Biochemist: What surface of the target, a permease, does this 63-residue minibinder cover?

Target: MIEEDETSPVVHVGGDRYQTISLRFHQLTRSLPEERDDLMRDFLVTAHGESARIEVTVRTWDGDGLDVFLAGLAEEFRGWNGTRTWRSLEDDLTLAAEHAGSHVRLTWGLHDRLPDDEWRFEMTTIHAPGEDMRRLAIEMRTFLESDPL

Starting binder: SPFNYRATDREFLSDERFLGIFLEQIATTDDEKARERFERAATKVRAILARLEAQLEAYEASQ

Predicted complex (target, then binder):
Amino acid sequence: MIEEDETSPVVHVGGDRYQTISLRFHQLTRSLPEERDDLMRDFLVTAHGESARIEVTVRTWDGDGLDVFLAGLAEEFRGWNGTRTWRSLEDDLTLAAEHAGSHVRLTWGLHDRLPDDEWRFEMTTIHAPGEDMRRLAIEMRTFLESDPL
Amino acid sequence: SPFNYRATDREFLSDERFLGIFLEQIATTDDEKARERFERAATKVRAILARLEAQLEAYEASQ
Repeated sequence: MIEEDETSPVVHVGGDRYQTISLRFHQLTRSLPEERDDLMRDFLVTAHGESARIEVTVRTWDGDGLDVFLAGLAEEFRGWNGTRTWRSLEDDLTLAAEHAGSHVRLTWGLHDRLPDDEWRFEMTTIHAPGEDMRRLAIEMRTFLESDPL
Repeated sequence: SPFNYRATDREFLSDERFLGIFLEQIATTDDEKARERFERAATKVRAILARLEAQLEAYEASQ
């Protein structure tokens, strides 16, 4: 908890009554700190559970469209067939989405950065198709559009 | 010396990827303000790449 430094948004996923592992998107920064108009957005993704913690830095071009991808899933609250996928430009963060009728199953991947490929970590979070997905999409957009640290 | 060659090389490769993106945007965008931003970013990334390359070469020469 960084109460003294809560000046920028954080997105929390999971870590509730039904799910003990959580995912936190935080510490938005600039790849080129001396460039005021830089569209690069770097952030930390921390997966945290009782017995494990893994953290990656994800470097993106204006968020690599993660917020748009989530908003698209929210628009299709009635359902879709198969798996919808998104990945960051450098493949260190991935997301797969399946609609299972009453809920959306999101599988988040944290990956060793290319060209290395020594490890991968995946976790799944469960969301209601409509409002829960919409809230996540809005929270992610707010985070990615916030002022970098 | 705690020079981290692997981390430095990974950062070099990452900066090369983003330089490529900036150069493509400079070549294709019709928005002059956007082009100026990409040109500034490309200039900064080139300086970063030069420093990282020098660090990698110096380490290699010392082995």

Structural biologist: Two binder helices cover target strand residues M40, R59, T60 and W61, plus neighboring loops rich in acidic side chains. All structures and binding effects here are computed, not measured. Each step mutates the template, meaning the best binder so far.

Biochemist: What does F22→L + F38→L do?

Structural biologist: F22, on helix 1, touches target M40 and W61; F38, on helix 2, also meets W61. Predicted affinity decreases, and no reliable pose emerges. Leucines may be too small to enclose the tryptophan as the rings do.

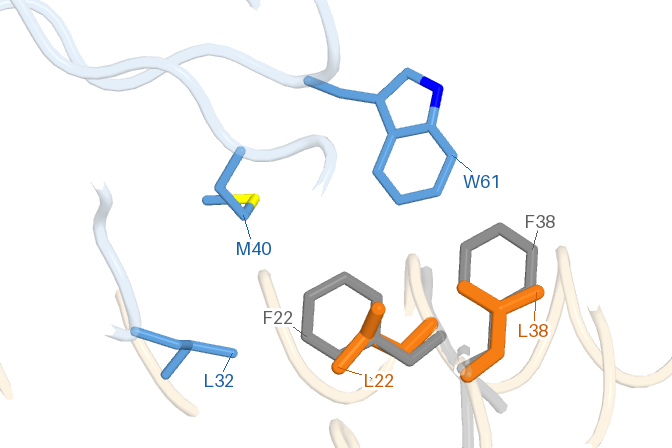
F22→L + F38→L is overlaid on the earlier pose, with old side chains gray, new ones orange, and target L32, M40 and W61 blue. The close-ups each come from a single predicted structure, whose polar contacts are dashed; the text follows the consensus of the predictions, so the two can differ.

Biochemist: And R17→Y + F38→T?

Structural biologist: R17 forms a salt bridge with target E90, while F38 rests against target W61. The pair is predicted to be deleterious. Its placement is uncertain, but losing either the charge or the ring could matter.

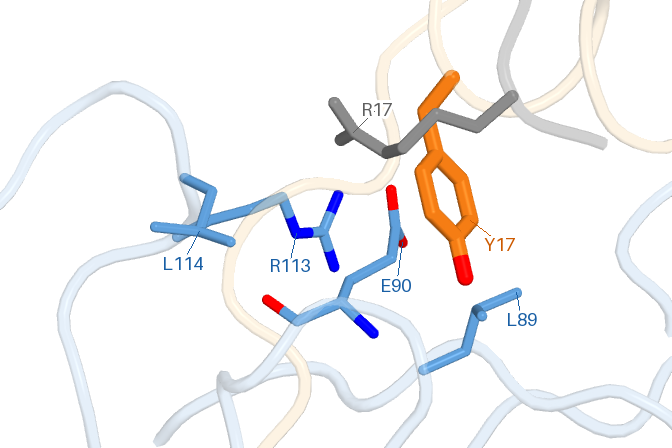
R17→Y is overlaid on the earlier pose beside target L89, E90, R113 and L114.

Biochemist: What about F18→R + I21→S?

Structural biologist: On helix 1, F18 nestles among target M40, R59, T60, L89 and E90, and I21 touches that same L89. This variant is less likely to bind, by the model. Its contacts are unresolved; arginine might repel target R59, and serine offers little hydrophobic surface.

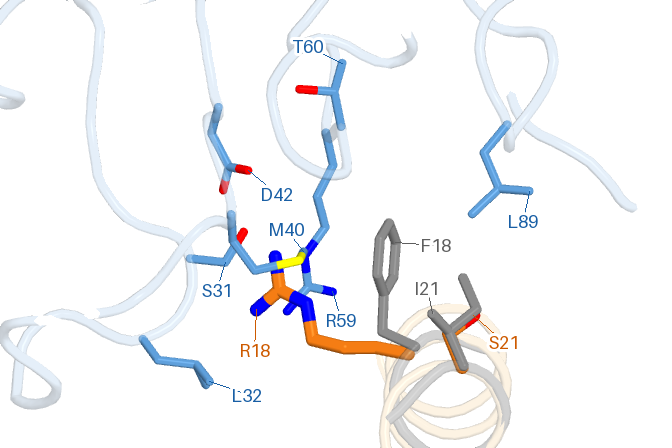
F18→R + I21→S is overlaid on the earlier pose near target M40, R59, T60 and L89.

Biochemist: How does R10→E + F18→D fare?

Structural biologist: R10, on helix 1, pairs with target D112 and D116; F18 lies against the target's strands. The predicted effect is negative, with no dependable pose. Both new carboxylates would face acidic target residues, including E90 near binder position 18, so repulsion is plausible.

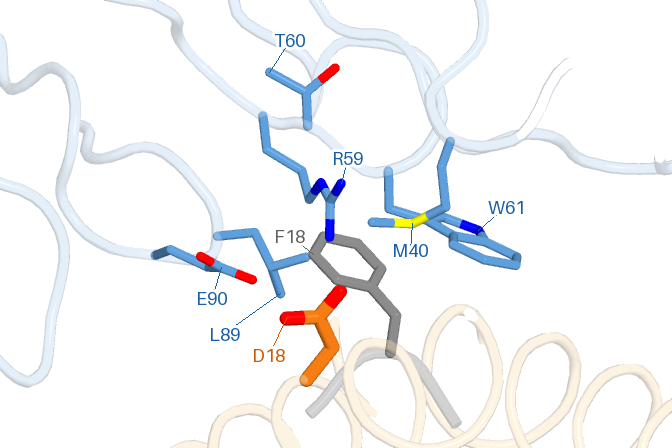
F18→D is shown with target M40, R59, T60, W61, L89 and E90.

Biochemist: What happens with R37→Y + V45→A, on helix 2?

Structural biologist: Binder R37 makes a salt bridge to target D37, and V45 touches target L32. Predicted affinity falls. The model cannot place this variant confidently, perhaps because it gives up both a charge pair and some nonpolar bulk.

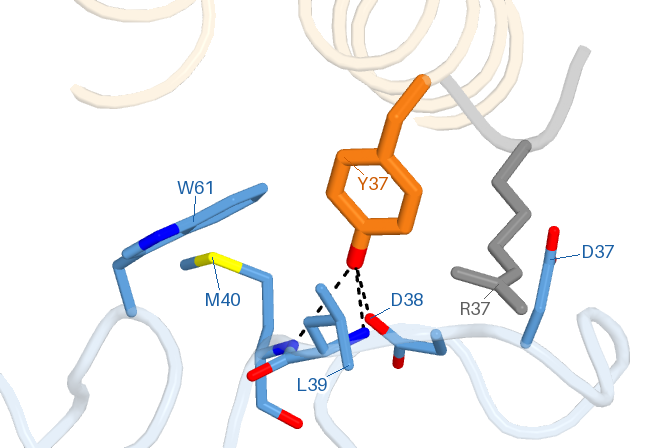
R37→Y is shown with target D37, D38, L39, M40 and W61.

Biochemist: And S14→A + R40→L?

Structural biologist: S14, on helix 1, hydrogen-bonds to target R59 and E90; R40, on helix 2, pairs with target E35 and D37. The mutations are predicted to be deleterious. No clear pose results, and neither replacement can make those polar interactions, which may explain the loss.

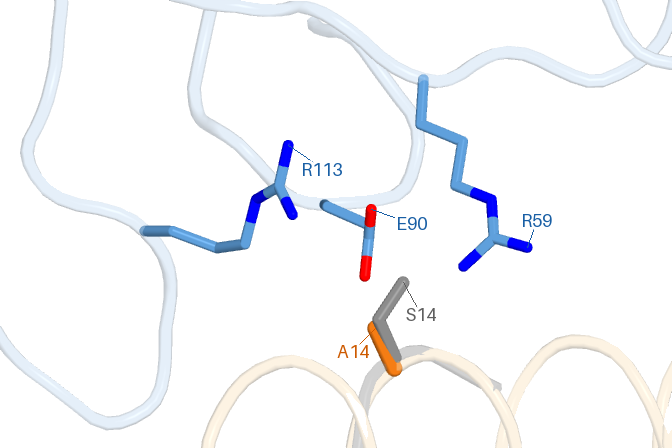
S14→A is overlaid on the earlier pose beside target R59, E90 and R113.

Biochemist: What about F18→I + R40→L?

Structural biologist: F18 occupies the patch around target M40 and R59, and binder R40 engages the acidic loop at target E35. By the model, binding is less likely, and the geometry is uncertain. Branched isoleucine may fit poorly where a flat ring sits, though the missing arginine could equally be responsible.

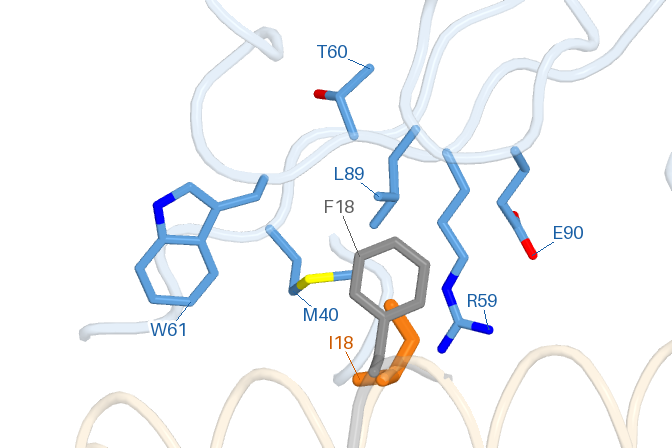
F18→I is overlaid on the earlier pose among target M40, R59, W61 and E90.

Biochemist: How about R10→Q + D15→W?

Structural biologist: R10 bridges to target D112 and D116, and D15, also on helix 1, to target R59. Predicted affinity increases greatly, and this becomes the template. W15 lies against target S31, L32, M40 and R59, while Q10 touches target R113 and hydrogen-bonds to D116. Binder E11 gains a salt bridge to target R113, though binder R6 loses its bridge to target E118. Burying the broad indole ring probably outweighs the lost charge pairs, but neither mutation is tested alone.

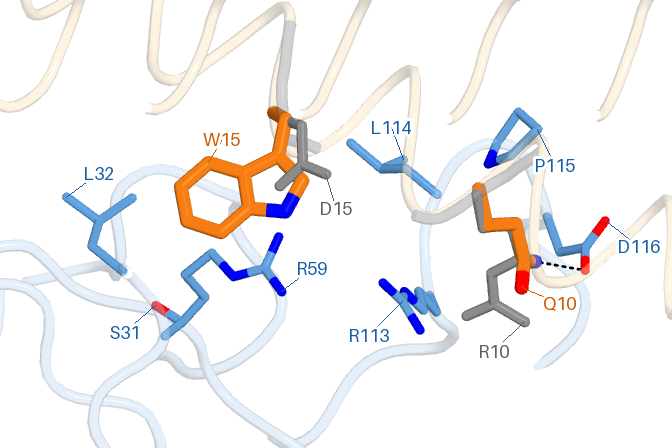
R10→Q + D15→W is shown with target S31, L32, R59, R113 and D116.

Biochemist: On that template, what does F22→L + T28→S do?

Structural biologist: F22 contacts target M40 and W61, whereas T28, on helix 1, has no lasting target contact. The predicted effect is strongly negative, without a trustworthy pose. Lost aromatic packing seems the likelier cause, although T28 could matter to the binder's own fold.

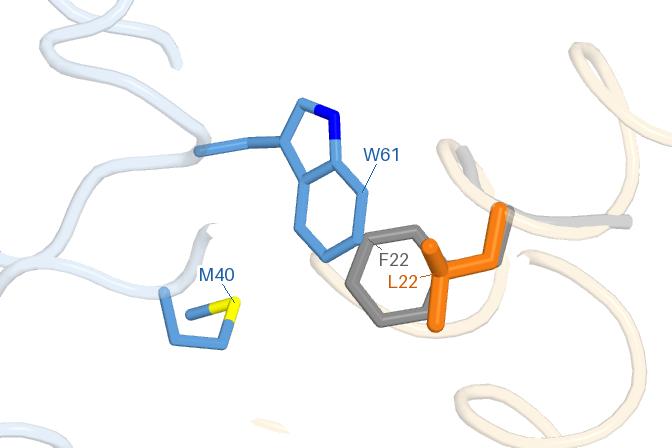
F22→L is overlaid on the earlier pose beside target M40 and W61.

Biochemist: And L13→P + F38→M?

Structural biologist: L13 rests on target P115, and F38 on target W61. Predicted affinity drops sharply. M38 still reaches that tryptophan, but P13 makes no stable contact, and binder R6 and Q10 let go of target D116. Proline lacks a backbone amide hydrogen and may distort this part of helix 1.

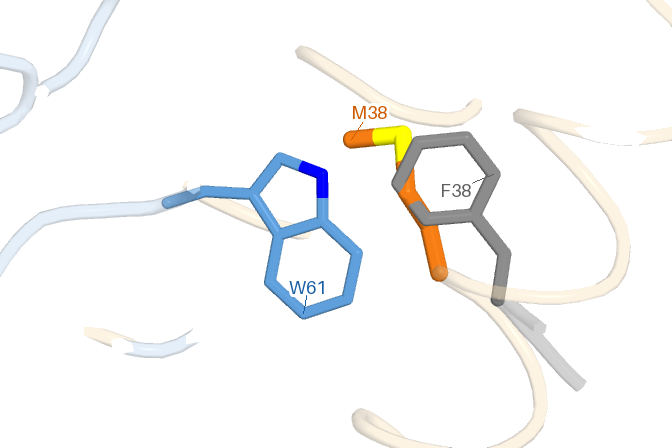
F38→M is shown with target W61.

Biochemist: What comes of F18→K + R37→F?

Structural biologist: F18 sits by target M40 and R59. Binder R37 now hydrogen-bonds to the backbone of target D37 and touches target D38, L39 and W61. The variant is far less likely to bind, by the model, and has no settled pose. Lysine would put charge into a packed site, while phenylalanine cannot supply that hydrogen bond; either could hurt.

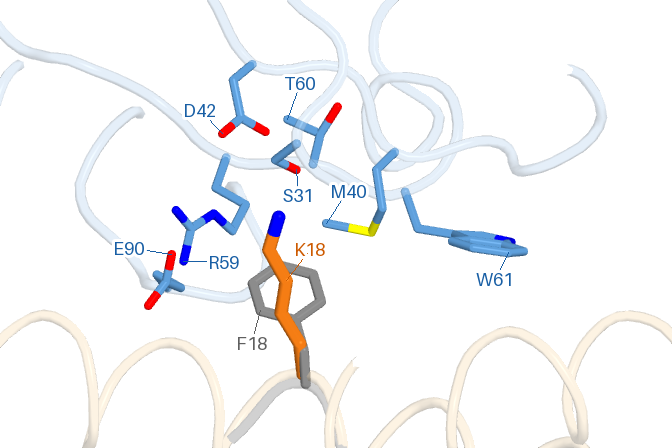
F18→K is overlaid on the earlier pose among target M40, R59, W61 and E90.

Biochemist: What about R17→I + F18→L?

Structural biologist: R17 pairs with target E90, and F18 spans from the target's strands to its L89. The combination is predicted to be strongly deleterious. I17 touches target L114 and P115 instead; L18 keeps target M40, R59 and E90 but misses T60 and L89. Hydrophobic contact apparently cannot replace the salt bridge and ring together.

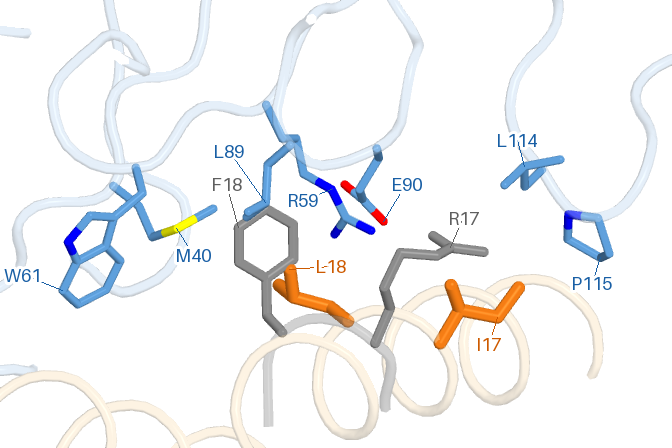
R17→I + F18→L is shown with target M40, R59, E90, L114 and P115.

Biochemist: How does S14→Q + K44→Y fare?

Structural biologist: S14 hydrogen-bonds to target R59 and E90. K44, on helix 2, touches target L32 and hydrogen-bonds to the backbone of target P33. Predicted affinity decreases greatly. The new contacts cannot be assigned, but both replacements are bulkier and may crowd the interface.

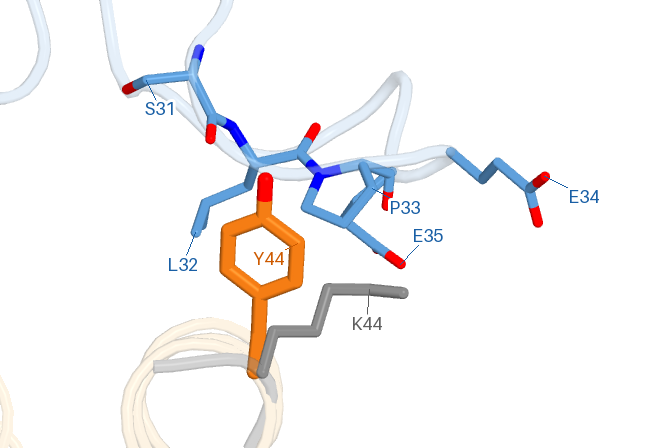
K44→Y is overlaid on the earlier pose beside target L32, P33, E34 and E35.

Biochemist: And R17→K + R40→A?

Structural biologist: R17 forms a salt bridge with target E90, as R40 does with target E35 and D37. The predicted effect is large and negative. K17 still touches target E90 but forms no bridge, and A40 makes no persistent contact. Losing these charge pairs probably matters, and lysine may not reproduce arginine's reach and geometry.

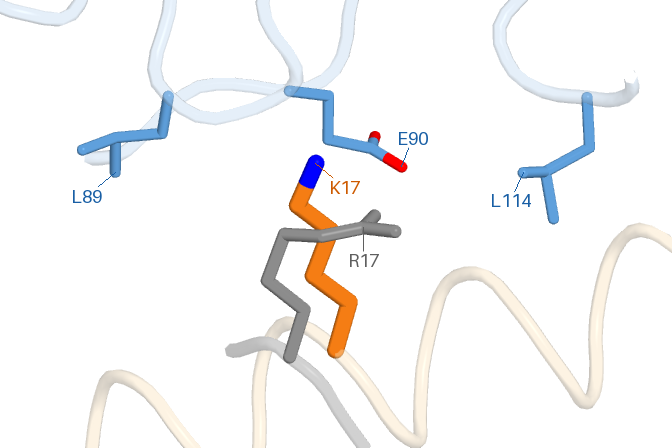
R17→K is shown with target L89, E90 and L114.

Biochemist: What does L13→Y + F18→L give?

Structural biologist: L13 meets target P115, and F18 fills the site between target M40 and L89. By the model, binding becomes much less likely. Y13 finds no steady partner, L18 retains only target M40 and E90, and binder R6 and Q10 lose target D116. Leucine again seems to underfill the site, although the tyrosine may share the blame.

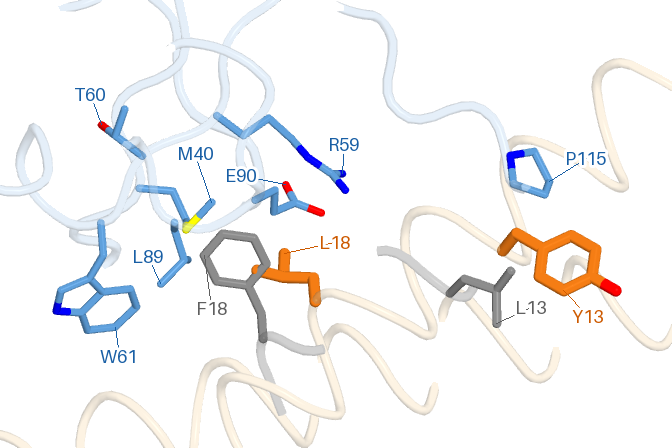
L13→Y + F18→L is shown with target M40, R59, L89, E90 and P115.

Biochemist: What about Q10→R + F22→Y?

Structural biologist: Q10 touches target R113 and hydrogen-bonds to D116; F22 lies against target M40 and W61. This step is predicted to be beneficial and becomes the template. R10 restores the starting salt bridges to target D112 and D116. Y22 keeps the ring's contacts and adds a hydrogen bond to target D38. Binder R6 regains target E118, and binder I21 shifts from target L89 to W61. Both mutations plausibly suit their acidic neighbors, so the credit cannot be divided.

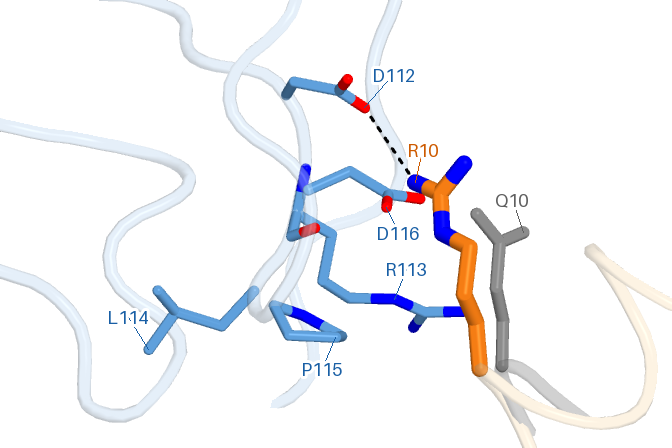
Q10→R is shown with target D112, R113, L114, P115 and D116.

Biochemist: And W15→L + R17→F?

Structural biologist: W15 covers target S31, L32, M40 and R59, while R17 pairs with target E90. Predicted affinity falls steeply, and no convincing pose remains. Leucine probably covers too little of the indole's patch, and phenylalanine cannot form the salt bridge.

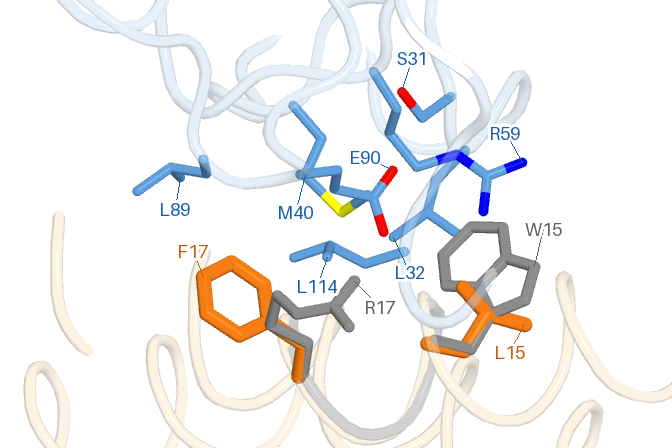
W15→L + R17→F is overlaid on the earlier pose near target S31, L32, M40, R59 and E90.

Biochemist: Which design ranks best overall?

Structural biologist: The template that follows Q10→R + F22→Y: SPFNYRATDREFLSWERFLGIYLEQIATTDDEKARERFERAATKVRAILARLEAQLEAYEASQ

With position 10 back to arginine, it differs from the start by D15→W + F22→Y, and its predicted affinity is far higher, with a confidently modelled interface.

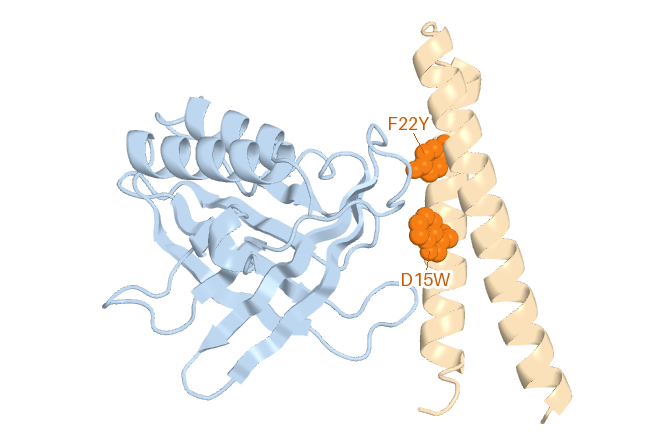
The final complex shows the target in pale blue and the binder in pale orange, with the side chains from D15→W + F22→Y as orange spheres.

Biochemist: So what does this target want from a binder?

Structural biologist: The predictions favor an aromatic center: W15 over target L32, M40 and R59, F18 between the target's strands and its L89, and Y22 and F38 against target W61, with Y22 also bonding to target D38. Around it, they favor arginines facing acidic loops: R6 and R10 toward target D116, R17 toward target E90, and R40 toward target E35. Small, polar S14 fits between target R59 and E90.

They disfavor variants that shrink the aromatics, put charge at binder position 18, remove the arginines at 17 or 40, enlarge 14 and 44, or place proline in helix 1. Because the mutations come in pairs, each single-position preference remains an inference.